Client: The target is the class Ib ribonucleoside-diphosphate reductase assembly flavoprotein NrdI, from Bacilli.

Target sequence: MKIAYFSVTGQTRRFIKKLALPADEVYEIDPTGTFKEFDEPFVLITPTYEDNITEPVRDFLDTGANATYLKGIVGTGNRNFAQLFIFTARDLARDYQVPIIYAFEFNGTPKDVTNFKKAVKKLESQND

Starting nanobody, numbered sequentially like the target: EVQLVESGGGVVQPGGSLRLSCAASGFTYPIQEMYWYRQAAGIERELIASILKTGYADYVDSVKGRFTISRDNSENTMYLQMNSLRAEDTGLYYCAADVSDPDNTDPGGHYWGQGTLVTVSS

Here is the predicted structure of the unmutated complex.
């Protein structure tokens, strides 16, 4: 499963490095460049910020056929926001009609790495 | 060039202890976070413990309470104290590190050691 991600302060990028995946399995959404057009399934990892900061994520998903290849969303945030925890991921999951498969705080722990990999494998086994 | 060298692996009985070391050299910037991964035969590498420059540590559930990660920033050395070892702890143990470069982005900014073998057998 390919992974697309957006990182504002570098915390999401650090989580990606902890996954220890080959470079061709991951894609960073760069708001200053041309967005990749996926032709195979992927999951999205997104931090939680106001819409004007996370707008590049929507622009990426609306590029080419990317929305049709998006299979799930992972949200990262701060639990101190209570009901607002991972609201960017929740809004995207609603708007693009895909499940949230995992959530964690900041750059993630070793347990988050393990659980993220399990969530992706579970999603792959569903084949829908 | 950044180098990470693991040591301290060996053969130990179930219930025994080992202490692994990871010596880092050749870096220009402070090491922000250091890691221990392990790899059993036929399985992907598993991240098992992490430690920030501040000393804050996190673990996977399977080693929590048995393993302790620590680091000595003055010696640029990280340690893994492994207690109550089990047969499933057998594998190659790799250290890894993130080196911050505030002015240069290193695409591979995550460096690896070559591994040290831990065998838990009676």
């Amino acid at each position: 499963m390919k992974i697309a991600y957006f990182s504002v302060t570098g915390q999401t990028r650090r989580f990606i490095k902890k996954l220890a995946l080959p470079a061709d399995e991951v894609y960073e959404i760069d708001p200053t460049g041309t967005f990749k057009e996926f032709d195979e399934p992927f999951v999205l990892i997104t931090p939680t910020y106001e819409d004007n900061i996370t707008e590049p994520v929507r622009d990426f998903l609306d590029t080419g056929a990317n929305a049709t290849y998006l299979k799930g969303i992972v949200g990262t945030g701060n639990r101190n926001f209570a009901q607002l925890f991972i609201f960017t991921a929740r809004d995207l999951a609603r708007d693009y009609q895909v499940p949230i498969i995992y959530a964690f705080e900041f750059n993630g722990t070793p347990k988050d790495v393990t659980n993220f990999k399990k969530a992706v494998k579970k999603l792959e086994s569903q084949n829908d | 060039e950044v180098q990470l060298v693991e040591s301290g692996g060996g053969v130990v009985q179930p219930g025994g202890s080992l202490r692994l070391s990871c010596a880092a050299s050749g870096f220009t910037y402070p090491i922000q976070e250091m890691y221990w991964y392990r790899q059993a035969a036929g399985i992907e590498r598993e991240l098992i413990a992490s430690i920030l420059k501040t000393g804050y540590a996190d673990y996977v559930d399977s080693v929590k309470g048995r393993f302790t990660i620590s680091r000595d920033n003055s010696e640029n050395t990280m340690y893994l104290q492994m207690n109550s070892l089990r047969a499933e702890d057998t594998g190659l143990y790799y250290c890894a590190a993130d080196v911050s470069d505030p002015d240069n982005t290193d695409p591979g900014g995550h460096y690896w050691g070559q591994g040290t073998l831990v065998t838990v057998s009676s």

Consultant: All structures and binding effects here are predicted from modelled interfaces, not measured.

Client: What happens with S50->G + Y59->H in the binder's CDR2?

Consultant: S50 rests against target P110, while Y59 grazes target P110 and K111. Predicted affinity decreases. The design has no reliable pose, so its contacts are unknown. Glycine may remove support for the proline, but the two swaps cannot be separated. The starting design stays.

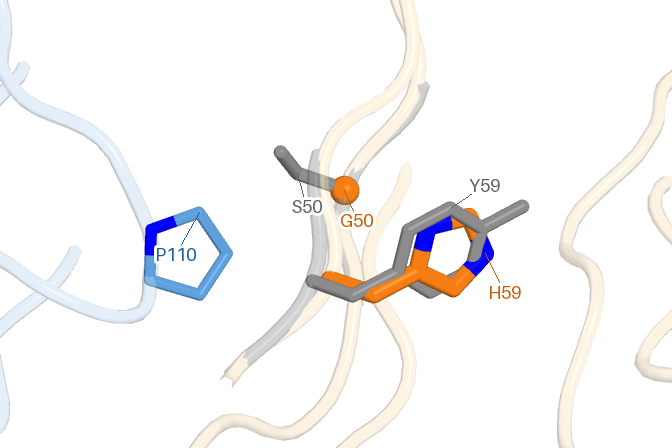
S50->G + Y59->H on the earlier pose near target P110, with old side chains gray, new ones orange and target residues blue. The close-ups each come from a single predicted structure, whose polar contacts are dashed; the discussion ignores those that don't recur across predictions.

Client: And E33->Q + G109->N?

Consultant: In CDR1, E33 forms a salt bridge with target K18; G109 in CDR3 has no steady contact. The pair decreases predicted affinity and yields no dependable pose. Neutralizing an acid beside a lysine could be responsible, as could replacing a flexible glycine.

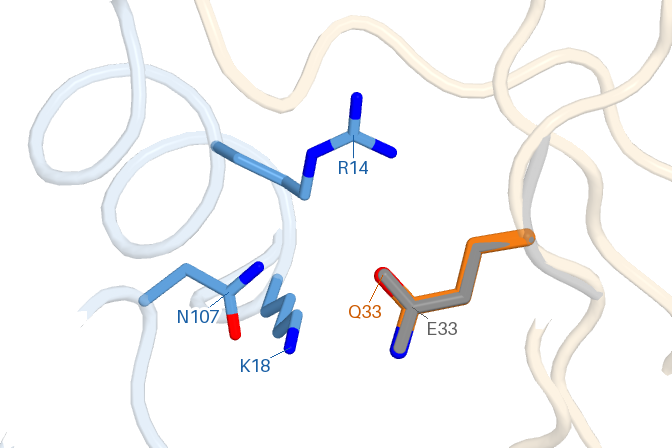
E33->Q on the earlier pose, with target R14, K18 and N107.

Client: What about V99->T + H110->Q, both in CDR3?

Consultant: V99 has no regular partner, and H110 lies against target K17. Predicted affinity increases greatly, making this the best design so far. Q110 still meets K17, T99 makes no steady contact, and binder D98 gains a salt bridge to K17. The swaps may help the loop present that aspartate, though neither can be credited alone. Both carry forward.

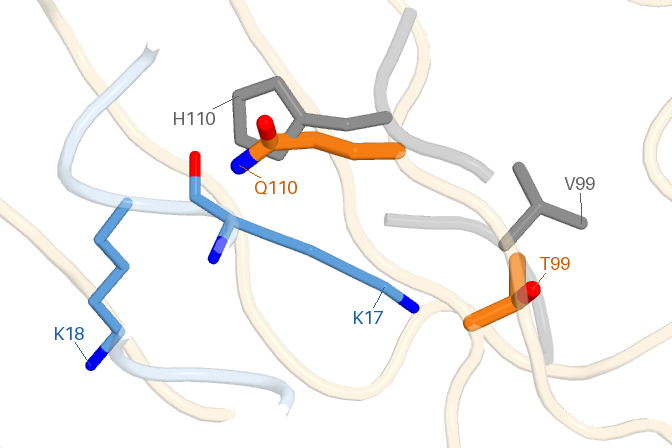
V99->T + H110->Q, with target K17 and K18.

Client: From there, how does D58->Q + S100->D fare?

Consultant: D58 in CDR2 sits against target T109 and P110, and the backbone of S100 in CDR3 hydrogen-bonds to target R14. There is a large decrease in predicted affinity. The nanobody docks differently, with Q58 against target F81 and D100 paired with target R13. Moving a negative charge between loops may undermine the original arrangement.

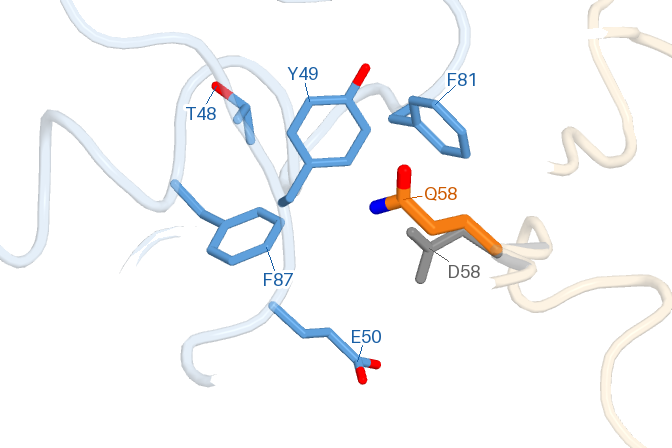
D58->Q with the old binder laid onto the new pose, near target Y49, F81 and F87.

Client: Suppose the swaps are Q32->P + D58->R.

Consultant: Q32 in CDR1 only brushes target R14, while D58 leans on target T109 and P110. Predicted affinity decreases sharply, and no trustworthy pose emerges. A long, positive arginine may suit this lysine-rich face poorly, and proline may also constrain CDR1.

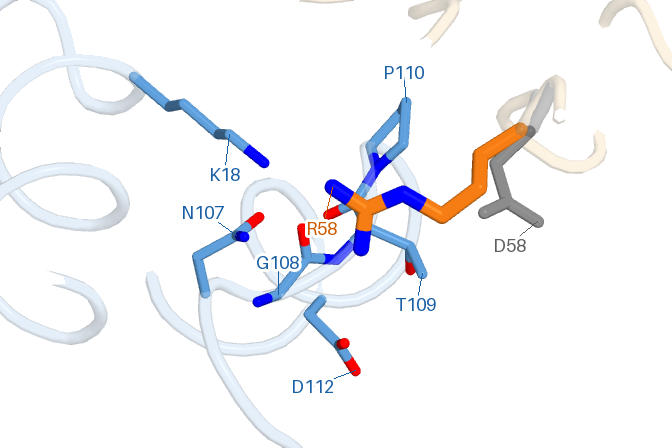
D58->R on the earlier pose, near target T109, P110 and D112.

Client: What does E33->P + S100->Y do?

Consultant: In the best design so far, E33 forms salt bridges with target R14 and K18, and the S100 backbone bonds to R14. This design decreases predicted affinity by a wide margin. Its placement is uncertain, but proline cannot supply the lost charge, and a bulky tyrosine might crowd the arginine.

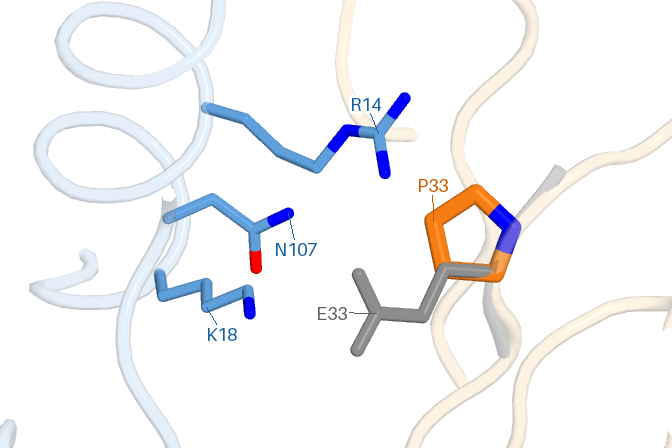
E33->P on the earlier pose, beside target R14, K18 and N107.

Client: How about S100->D + P107->S?

Consultant: S100 has that backbone bond to target R14, and P107 in CDR3 skims target K17. Predicted affinity decreases. D100 forms a salt bridge with R14, but binder E33 loses its own, and S107 has no steady contact. The acids may compete for the same arginine, so a new salt bridge need not be a net gain.

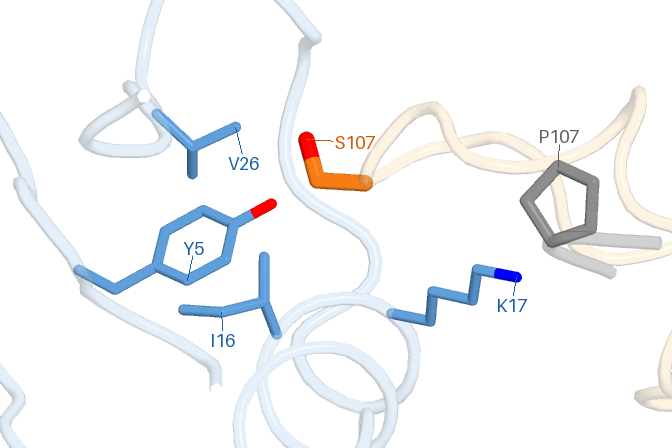
P107->S with the old binder laid onto the new pose, near target Y5, I16, K17 and V26.

Client: And the neighbouring CDR3 glycines, with G108->P + G109->N?

Consultant: Both touch target K17 only lightly. Replacing them brings a steep decrease in predicted affinity, with no credible pose. Glycine allows backbone angles that other residues, especially proline, resist, so these positions may matter mainly for the loop's shape.

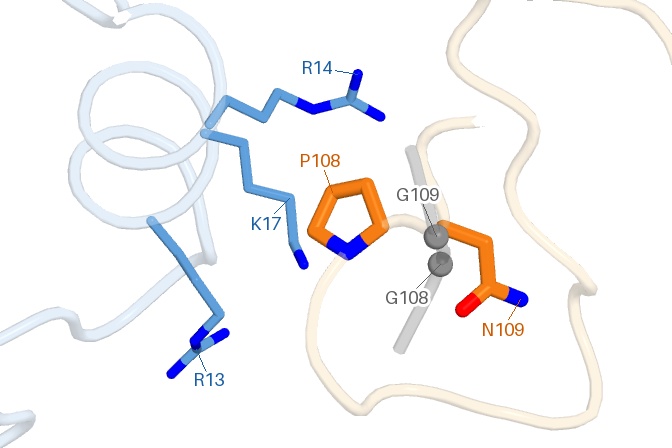
G108->P + G109->N, with target R13, R14 and K17.

Client: What comes of E33->I + D58->E?

Consultant: E33 pairs with target R14 and K18, and D58 contacts target T109 and P110. Predicted affinity decreases greatly, and the binding position is unresolved. Isoleucine puts a nonpolar group beside positive charges, a plausible cost. Glutamate keeps the charge at binder position 58, but its extra length may fit poorly.

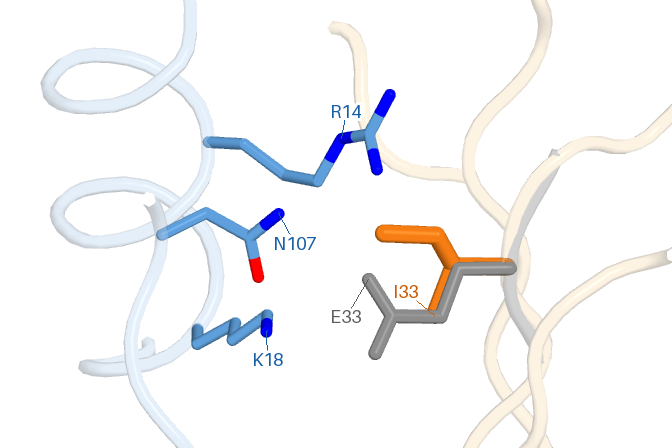
E33->I on the earlier pose, with target R14, K18 and N107.

Client: What if CDR2 takes L52->W + Y59->E?

Consultant: Both are peripheral: L52 just reaches target R14, and Y59 grazes target P110 and K111. The result is a large decrease in predicted affinity, without a reliable pose. Tryptophan may be too large here, or losing the tyrosine ring may unsettle CDR2.

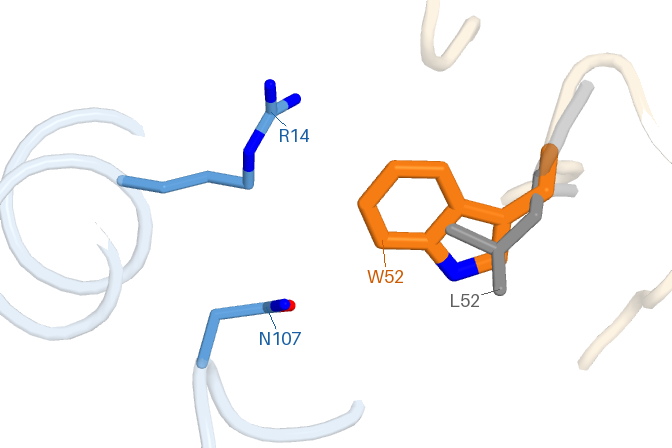
L52->W, with target R14 and N107.

Client: How does Q32->P + K53->V compare?

Consultant: Q32 brushes target R14, and K53 in CDR2 has no steady partner. Predicted affinity decreases. P32 still brushes R14, and hydrogen bonds appear from binder S100 to R14 and from binder Q110 to the target K17 backbone. However, E44 in the binder's framework loses a salt bridge with target K117, which may outweigh those gains.

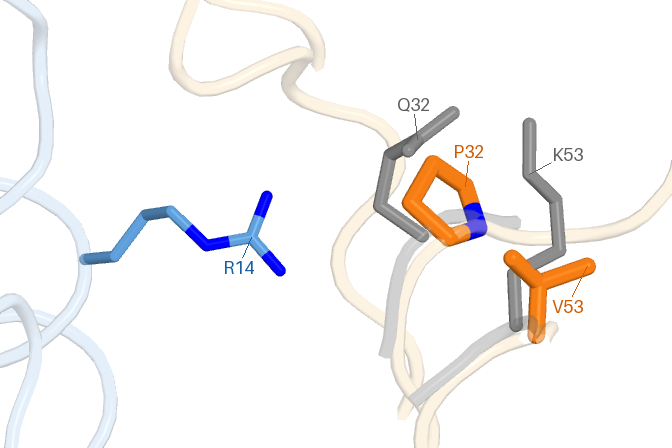
Q32->P + K53->V, with target R14.

Client: And S100->D + G109->N together?

Consultant: S100 bonds through its backbone to target R14, while G109 lies at the edge of target K17. Here predicted affinity decreases strongly, and no dependable pose results. Every design containing G109->N lacks one, which suggests the loop needs that glycine, although the swap never appears alone.

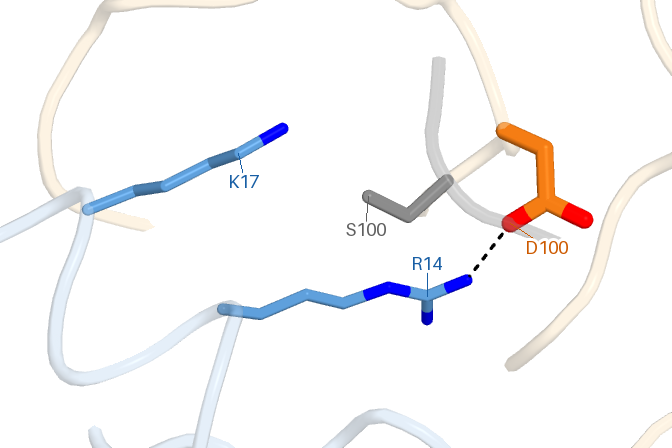
S100->D, with target R14 and K17.

Client: What is the effect of L52->A + D101->Q?

Consultant: L52 makes marginal contact with target R14, and D101 in CDR3 has no steady contact. Predicted affinity increases, so both swaps join the best design so far. Neither new residue holds the target steadily. Elsewhere in the binder, D98 settles against R14 while losing its salt bridge to target K17, S100 gains a hydrogen bond to R14, and N104 meets target T9. The benefit looks indirect, perhaps from CDR3 fitting better around the arginine.

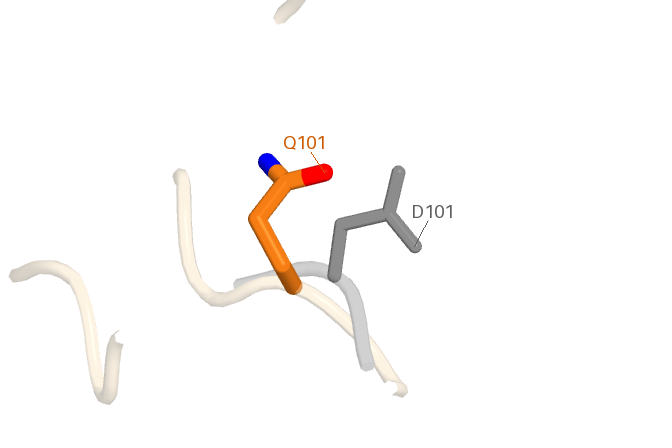
D101->Q, with no target residue close enough to be drawn.

Client: On that background, what about E33->D + Q110->D?

Consultant: E33 lies against target R14 and forms salt bridges with it and K18; Q110 rests on target K17. Predicted affinity decreases sharply. The pose shifts, and neither aspartate keeps a steady contact. Binder D98 regains its bridge to K17 but stops packing against R14. The binder also loses the S100 backbone bond to R14 and the E44 bridge to target K117. Aspartate may be too short at these positions, despite its complementary charge.

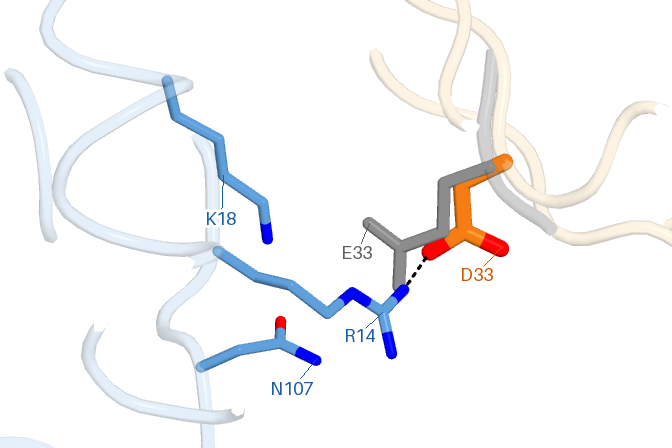
E33->D, with target R14, K18 and N107.

Client: Where does D58->Q + Y59->I land?

Consultant: D58 sits against target T109 and P110, with Y59 just touching P110 and K111. The decrease in predicted affinity is large. Q58 keeps the same partners, while I59 has none. Farther off, binder E33 loses its salt bridge to target K18, and binder D98 loses its packing and salt bridge with target R14. These CDR2 swaps may alter how the other loops sit.

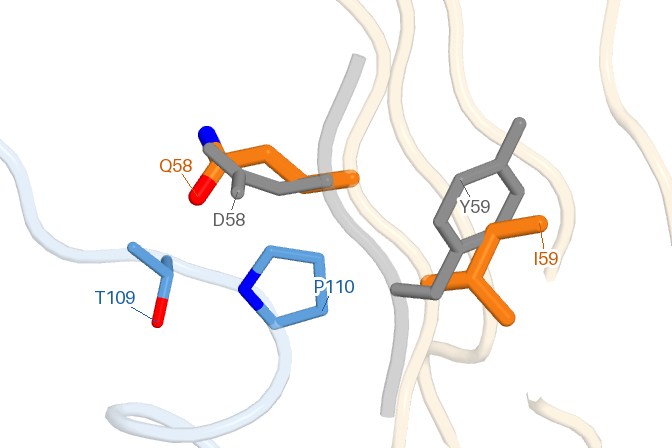
D58->Q + Y59->I, with target T109 and P110.

Client: What happens with P107->W + Q110->L?

Consultant: The P107 backbone now hydrogen-bonds to target K17, and Q110 lies against that same lysine. Predicted affinity increases, and this becomes the best design so far. L110 packs against K17, W107 touches it lightly, and binder D98 regains its salt bridge there. Meanwhile, binder E33 loses its bridges to target R14 and K18, and D98 its packing against R14. Nonpolar side chains may suit the hydrocarbon stem of K17 well enough to compensate, but neither swap is isolated.

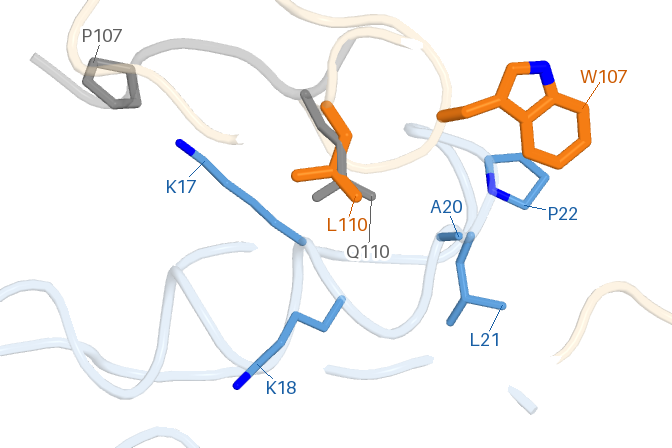
P107->W + Q110->L with the old binder laid onto the new pose, near target K17, K18, A20, L21 and P22.

Client: And E33->N + S50->Y?

Consultant: At this point E33 rests against target R14, and S50 against target P110. Predicted affinity decreases greatly, with no trustworthy pose. Tyrosine may not fit where serine meets the proline, and asparagine gives up both the reach and the charge of glutamate.

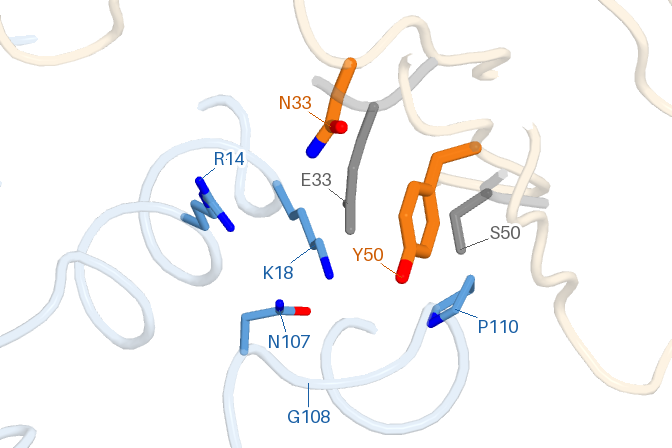
E33->N + S50->Y, with target R14, K18, N107 and P110.

Client: How does D58->V + D98->Y turn out?

Consultant: D58 contacts target T109 and P110, while D98 forms salt bridges with target R14 and K17. The pair strongly decreases predicted affinity. V58 keeps the same neighbours, and Y98 lies against R14 without those bridges, although binder E33 recovers its own to R14. Losing the charge at position 98 is a likely cause, but valine may contribute.

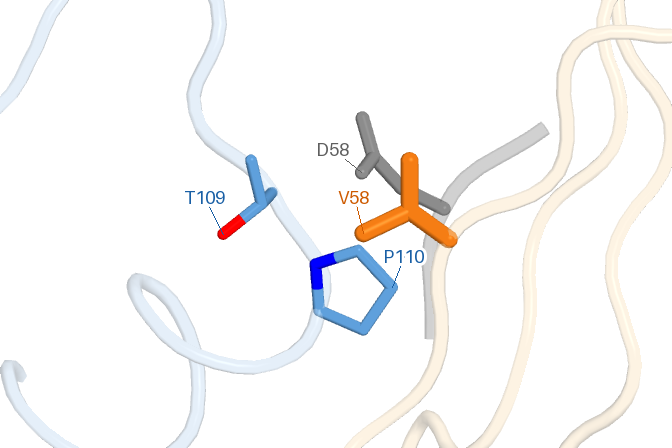
D58->V, with target T109 and P110.

Client: Which design is best overall?

Consultant: The one carrying L52->A + V99->T + D101->Q + P107->W + H110->L, the last by way of glutamine. Its predicted affinity increases greatly over the start, and its interface is modelled with confidence.

Final sequence: EVQLVESGGGVVQPGGSLRLSCAASGFTYPIQEMYWYRQAAGIERELIASIAKTGYADYVDSVKGRFTISRDNSENTMYLQMNSLRAEDTGLYYCAADTSQPDNTDWGGLYWGQGTLVTVSS

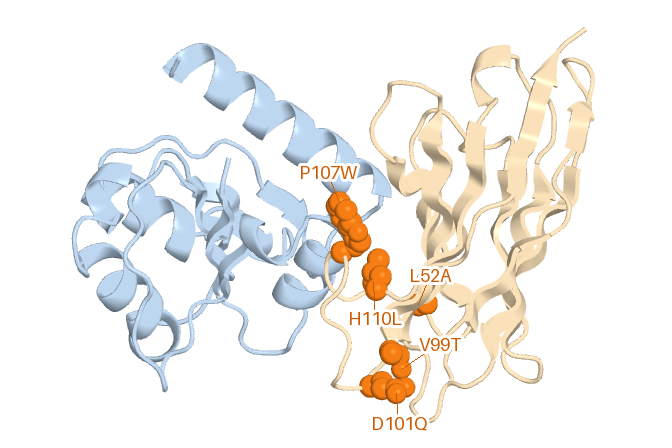
The whole final complex, with the target pale blue, the binder pale orange and side chains that differ from the start as orange spheres.

Client: So what does this target want from a binder?

Consultant: The predictions favor well-placed acids facing its positive helices: binder D98 at target R14 and K17, E44 at target K117, and D61 at target K111. They also favor close packing, much of it from the framework. Binder L47 meets target K18, P110 and V113, while binder S50, D58 and V60 gather around that proline. Binder Y35 lies against target K18, Y37 bonds to that lysine's backbone, and W112 rests on target A20.

The preferred binder has leucine at 110 and tryptophan at 107 beside target K17, a small residue at 52, and neutral polar ones at 99 and 101. It keeps E33, even without its salt bridges, along with Y59, S100 and the glycines at 108 and 109.

The predictions disfavor replacing binder E33, D58 or D98, putting bulky rings at 50 or 52, and adding aspartate at 100 or 110 merely because the target is positive there. Since every swap comes paired with another, these preferences for individual positions remain inferences.